The site on this HTH hxlR-type domain-containing protein posed a mixed chemical problem: a binder had to meet helices and strands bearing charged and hydroxyl side chains while also covering a largely nonpolar, proline-rich loop. All structures and binding effects described here were computed, and none was measured.

Target sequence: MLKSSFFGAEKLRHPSNTAARANCYSRIPSTLKCYCFLVDTSDGAGLAARLLTDSPDCRSRHVLDRLGSRWSVLIILNLAAGTLRFTELRLRVRGITPKVLTTNLRDLERDGLIRREVFAEVPPRTEYTLTPLGESLITTYRAVQDWAEAHVDEVLANRESYDGAH

Starting binder, a helical miniprotein of 69 residues: MSLLEELKSLLSPEEFDEAMYEYDDKLGEEFGIDPLKPFTPEERKKVKKEFEKYLKKQLEEARRKKRKQ

Here is the predicted structure of the unmutated complex.
């Protein structure tokens, strides 16, 4: 019997702090906070539901938007094996345009997921490498890739059925 | 200030990278030089000479855009 799982549920049963209830009122959705989805779920779905909020003020949504870009997935996974030049990345990430790649690399650099290094040659050589933060995404992105590969036939069959009916 | 440093100061970081990437395409398309392989000594001379010409053209265009706002 897994008593620890039950203790986790017990922890969620009782907000013990009157000040915490007052803070809930101050966080009403007019500010579009991550807690918007929790208004009617105080008894059950708790903090997990707030992570799915669409609020523009939710800081984790900005990170999730980055994580959900297919180009970010492909770039991070190609850099998992080591440092690459821009042109190498462009050739390995099939279908990406140079402008889209440049934009995505800038966004990943802004978030601290990759490091850009310019070597003073003529012409200059620019190389991209995962940071430790970027490396921490490899396992997550690999899991997403594994799911896609395991289910691609079913997904494509469903898509074909949908397109035939619409 | 070198031509390269001046160009870098006039362009956004994104525009500068795009210009450098475009030169790699130029090497392959116009001169048949693979930018991902080590250059032979003769290729290195040509690449350097042509890059300077490319930078001058890019600078002229960047300066023109600055004046027009």

In the starting model, binder helix 2 ran across target F86, T87 and T102 and their basic neighbors. The following binder loop lay against target R85, T87 and E88, and all three helices met the target loop around P123 and P124. Each variant was made from the current lead, the best design up to that point.

The first variant combined K8M in helix 1 with E18I in helix 2. K8 had no stable target contact, while E18 formed a salt bridge with target K99 and rested against T102. The pair outperformed the start in silico by a wide margin and became the current lead. M8 reached target V118, and I18 stayed against T102. Binder L4 gained target A120 and binder F16 gained V118 and P124, although the salt bridges to target K99, R106 and R90 were lost. Broader nonpolar packing probably outweighed those charge pairs, but neither mutation was tested alone.

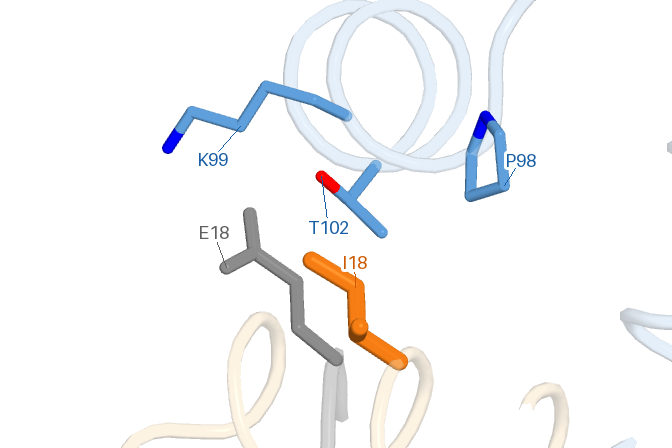
E18I beside target P98, K99 and T102, with the old side chain in gray, the new one in orange and target residues in blue. Only one of the repeated predictions is pictured each time, with dashes for its possible hydrogen bonds; some don't hold up in repeat predictions, and the text doesn't count them.

G28R replaced a helix 2 glycine that made no consistent contact with the target. The calculation strongly disfavored it, and no reliable bound arrangement emerged. A long cationic side chain may have crowded or repelled nearby target R85.

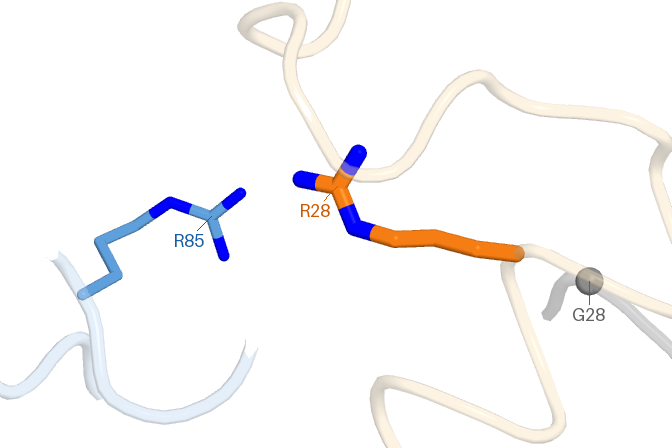
G28R near target R85.

L36D changed the binder loop leucine that lay against target R85, T87 and E88. It was computed to be highly unfavorable, and the binder could not be placed with confidence. Aspartate presumably removed a nonpolar cover from these side chains while bringing negative charge close to E88.

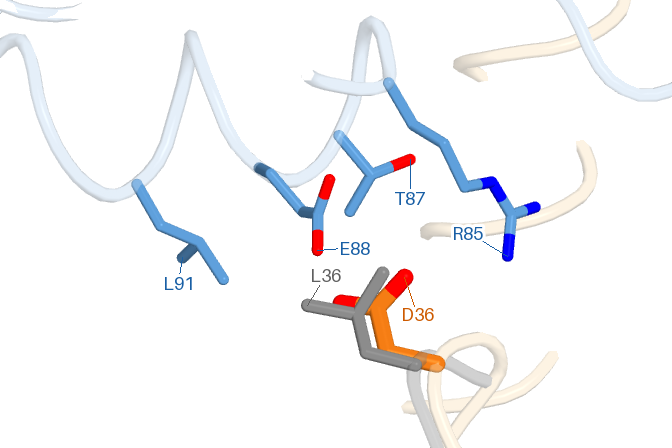
L36D with target R85, T87, E88 and L91.

In helix 1, L4I altered a residue that touched target A120 and P124. The variant was predicted to bind about as well as the current lead and was not kept. I4 retained only P124, suggesting that the A120 contact mattered little.

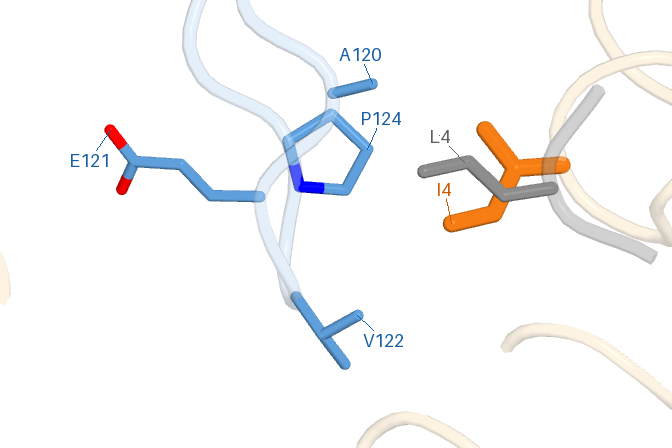
L4I beside target A120, E121, V122 and P124.

D25M replaced a helix 2 aspartate that had paired with target R90 at the start but had no regular partner in the current lead. The calculation favored it, and it was carried forward with K8M and E18I. M25 only grazed target T87, so direct contacts explained little. Removing an unpaired charge from the interface edge may have lowered the cost of shedding water.

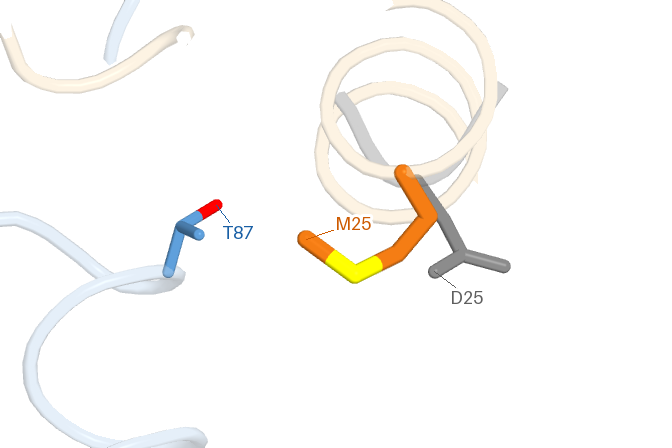
D25M near target T87.

V47E put a carboxylate in helix 3 where valine had rested on target P123. This variant underperformed the current lead in silico. E47 still touched P123, but a proline ring offers no partner for a charge, which probably made valine the better match.

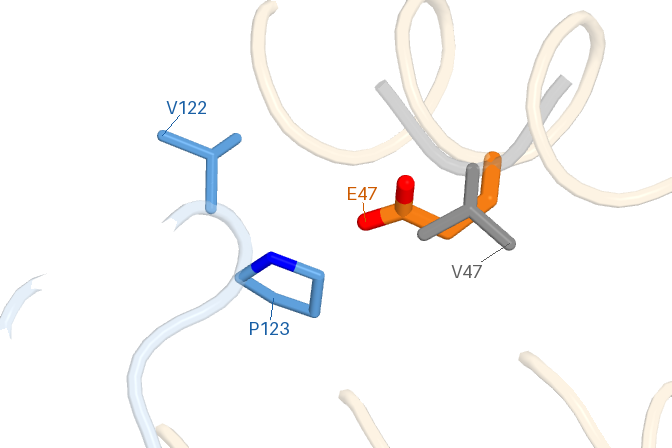
V47E with target V122 and P123.

L4K and D24K were introduced together. L4 had touched target A120 and P124, while D24 in helix 2 formed a salt bridge with target R85 and a hydrogen bond to T87. The variant was predicted to bind much worse. K4 kept only P124, and K24 shifted to target P123 and the P124 backbone. Binder F39 gained P123, but contacts with target V118 and the backbone hydrogen bond from binder P35 to target R85 disappeared. Charge reversal beside R85 was a plausible cause, though K4 may have contributed.

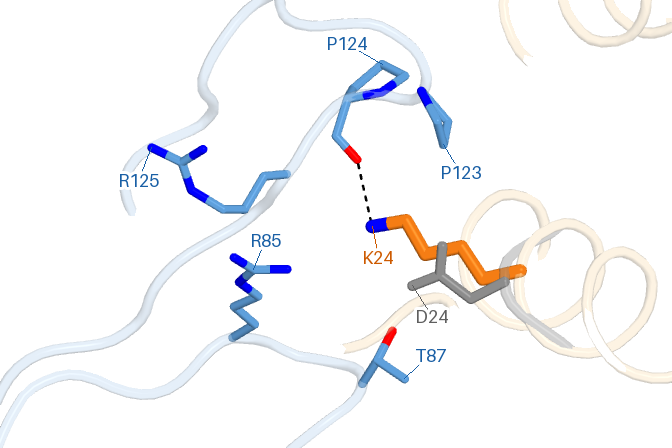
D24K among target R85, T87, P123, P124 and R125.

Y23F removed the hydroxyl from a helix 2 ring that lay on target P123. The change was computed to be neutral, and tyrosine was retained. F23 made the same contact, implying that the ring supplied the useful surface.

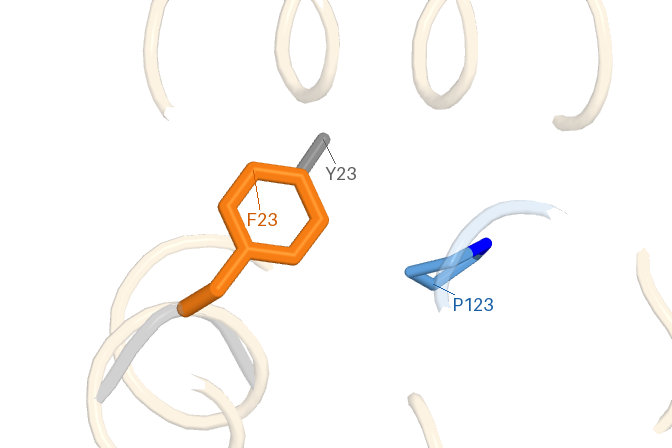
Y23F beside target P123.

D17I replaced a helix 2 aspartate that formed a salt bridge with target R116, hydrogen-bonded to T126 and Y128, and lay against F86. The calculation disfavored the mutation. I17 touched target F86 and T102, while binder L4, M8 and E14 lost their packing against target A120, V118 and R106, respectively. Isoleucine could not sustain the polar network, whose loss apparently loosened other parts of the interface.

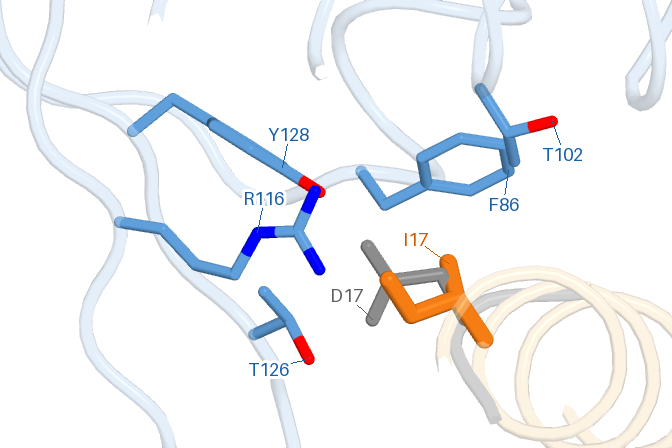
D17I with target F86, T102, R116, T126 and Y128.

M20Q placed an amide in helix 2 where methionine had contacted target P124. Predicted binding was worse, even though Q20 reached target R125 and hydrogen-bonded to both the backbone and side chain of T126. Those bonds may not have repaid the desolvation of the amide and the lost proline contact.

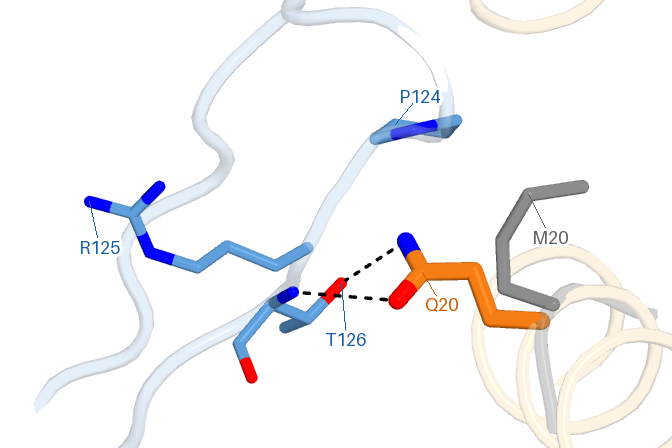
M20Q beside target P124, R125 and T126.

Another variant paired L4I, at the contact with target A120 and P124, with D17Y, at the polar network around target R116, T126 and Y128. It greatly underperformed in silico and gave no dependable model of the complex. Because L4I alone had been neutral in an earlier lead, the likelier cause was the bulky tyrosine replacing a compact carboxylate.

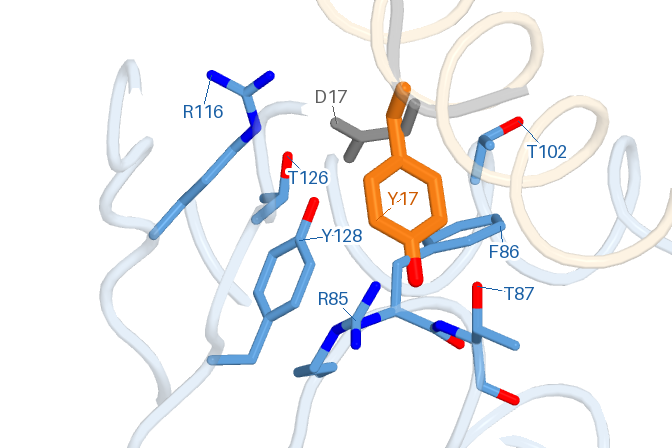
D17Y laid onto the earlier design's pose, with target F86, T102, R116, T126 and Y128 among the residues drawn.

E14D shortened the helix 2 residue that touched target T102 and paired with R106, while L36Y enlarged the residue covering target R85, T87 and E88. Together they were computed to be very unfavorable. D14 preserved its contacts. Y36 left R85, reached target L91 and hydrogen-bonded to the T87 backbone, and binder D17 no longer packed against target T126. These shifts pointed toward a poor fit for tyrosine, without excluding a cost from E14D.

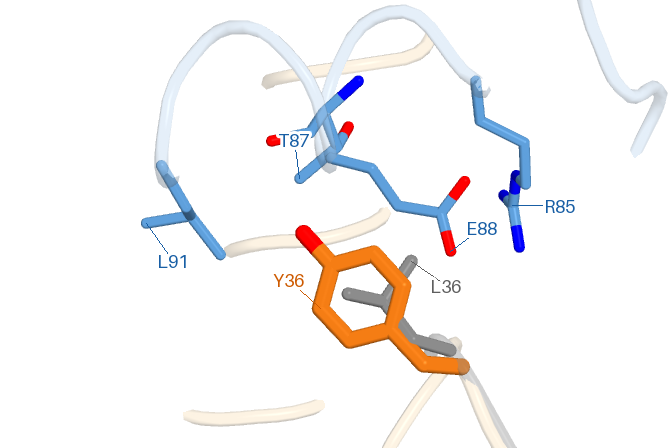
L36Y among target R85, T87, E88 and L91.

P35Q and L36Q changed adjacent binder loop residues, the first hydrogen-bonded through its backbone to target R85 and the second lying over R85, T87 and E88. The variant was predicted to bind far worse, and its position on the target was uncertain. Loss of proline's rigidity, leucine's nonpolar surface or both could have unsettled the loop.

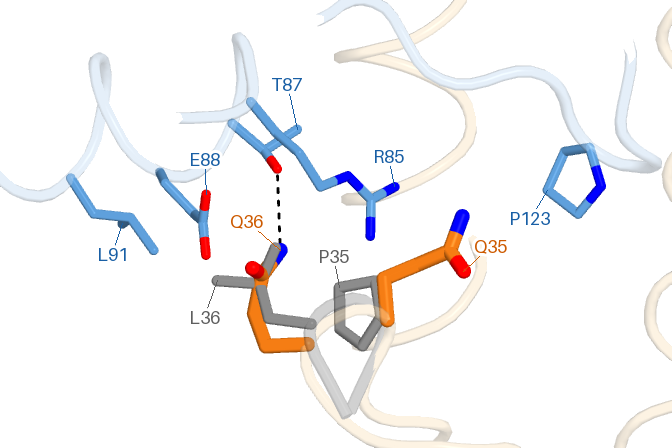
P35Q and L36Q with target R85, T87, E88, L91 and P123.

D24Y exchanged the aspartate that engaged target R85 and T87 for an aromatic residue. It was disfavored by the calculation. Y24 lay against target R85, P123 and P124 and hydrogen-bonded to the backbone of both prolines, while binder L36 lost R85. The new contacts apparently did not replace the salt bridge and the bond to T87.

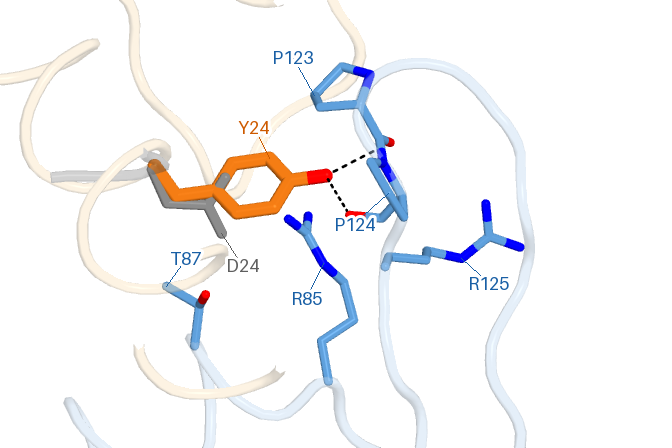
D24Y beside target R85, T87, P123, P124 and R125.

F16T and I18N made two helix 2 positions polar. F16 had contacted target V118 and P124, and I18 had contacted P98 and T102. The variant underperformed severely in silico. T16 merely brushed target R116, and N18 made only glancing contacts with F86, R90, P98 and T102. Binder P13 gained a backbone hydrogen bond to R116, but binder L4 and Y21 lost target A120 and P98, respectively. Reduced nonpolar packing was the likely cause, with each mutation's share unresolved.

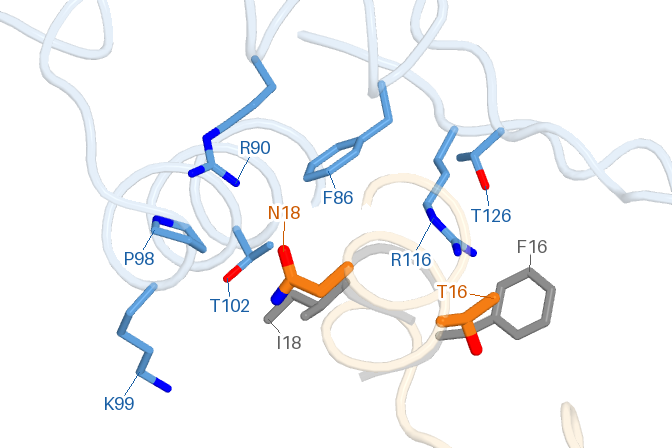
F16T and I18N with target F86, R90, P98, K99, T102, R116 and T126.

D24E lengthened the acid facing target R85 and T87, and was accompanied by F31L at a helix 2 position without lasting target contact. The combination was computed to be unfavorable. E24 kept the salt bridge and hydrogen bond, and L31 stayed off the target, but binder L36 lost R85. The longer acid may have displaced that arginine, or F31L may have weakened the binder's own packing.

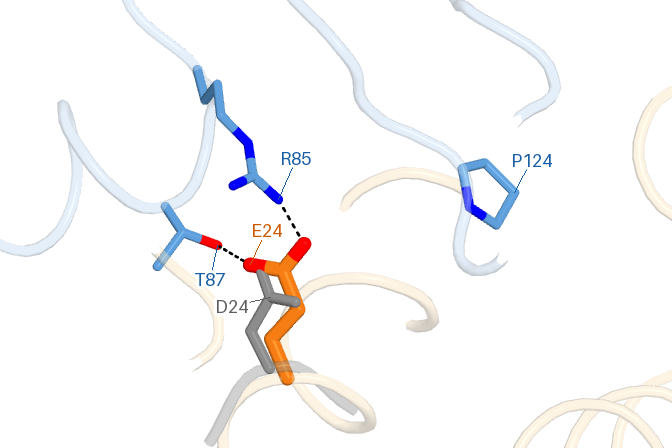
D24E near target R85, T87 and P124.

D17W, at the network with target R116, T126 and Y128, was combined with R44Q, at a helix 3 residue hydrogen-bonded to the target V122 backbone. The variant was predicted to bind worse. Q44 preserved its bond, whereas W17 traded the polar network for contacts with target V118, P124, R125 and T126. Binder L4, M8 and E14 lost the same packing as with D17I, which suggested, without isolating it, that position 17 was responsible.

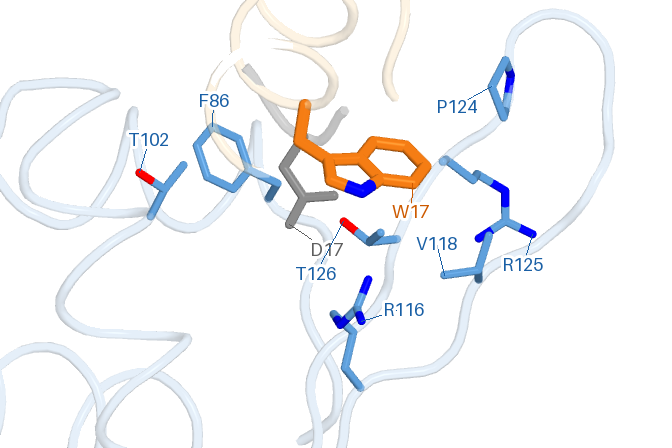
D17W among target F86, T102, R116, V118, P124, R125 and T126.

F51H altered the helix 3 ring that spanned target V122, P123 and P124. The calculation disfavored it. H51 touched the same residues, so the difference probably lay in how well a smaller, more polar ring matched this nonpolar surface.

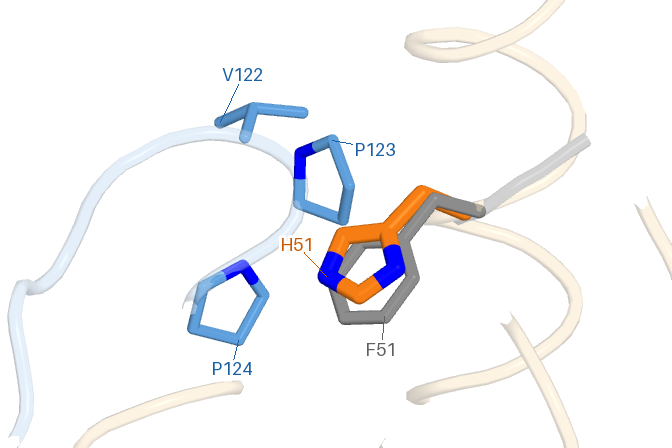
F51H beside target V122, P123 and P124.

K48M removed the charge from a helix 3 side chain resting on target V122. It performed on a par with the current lead in silico and was not adopted. M48 kept the contact, consistent with either aliphatic chain serving there.

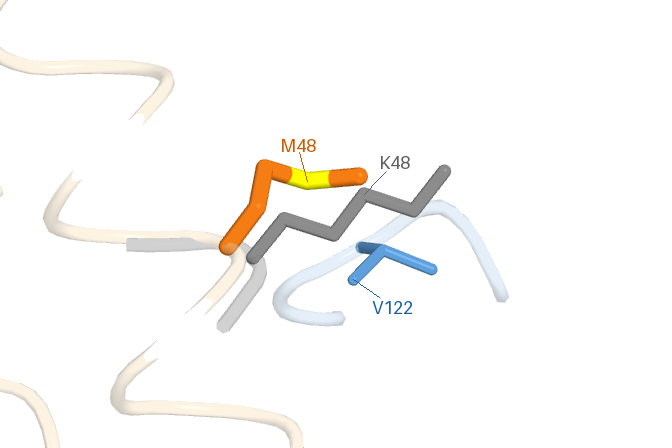
K48M beside target V122.

The best design overall carried K8M, E18I and D25M and was predicted to bind far better than the start, with a confidently modelled interface.

Its sequence was: MSLLEELMSLLSPEEFDIAMYEYDMKLGEEFGIDPLKPFTPEERKKVKKEFEKYLKKQLEEARRKKRKQ

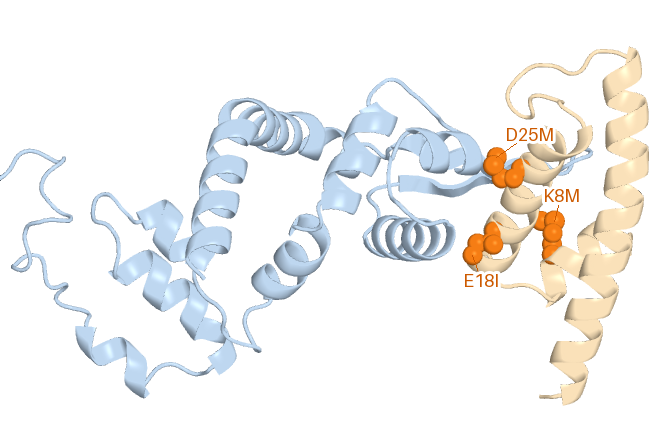
The final complex, with the target in pale blue, the binder in pale orange and side chains that differ from the start as orange spheres.

Overall, the predictions favored a nonpolar cradle for the target segment from V118 to P124, supplied by binder L4, M8, F16, M20, Y23, V47 and F51. Isoleucine at position 4, phenylalanine at 23 and methionine at neighboring 48 were tolerated, whereas polar replacements at 20, 47 and 51 were disfavored. The preferred design also placed isoleucine at 18 against target P98 and T102, methionine in place of an unpaired acid at 25, and proline and leucine at 35 and 36 beside target R85.

Within that surface, the calculations preferred two short acids: binder D17 facing target R116, T126 and Y128, and binder D24 facing target R85 and T87. Every variant that replaced either fared worse, even when it made new contacts. The predictions therefore argued against enlarging or neutralizing these aspartates, making the nonpolar contacts polar, placing an acid at position 36, or putting arginine in place of binder G28.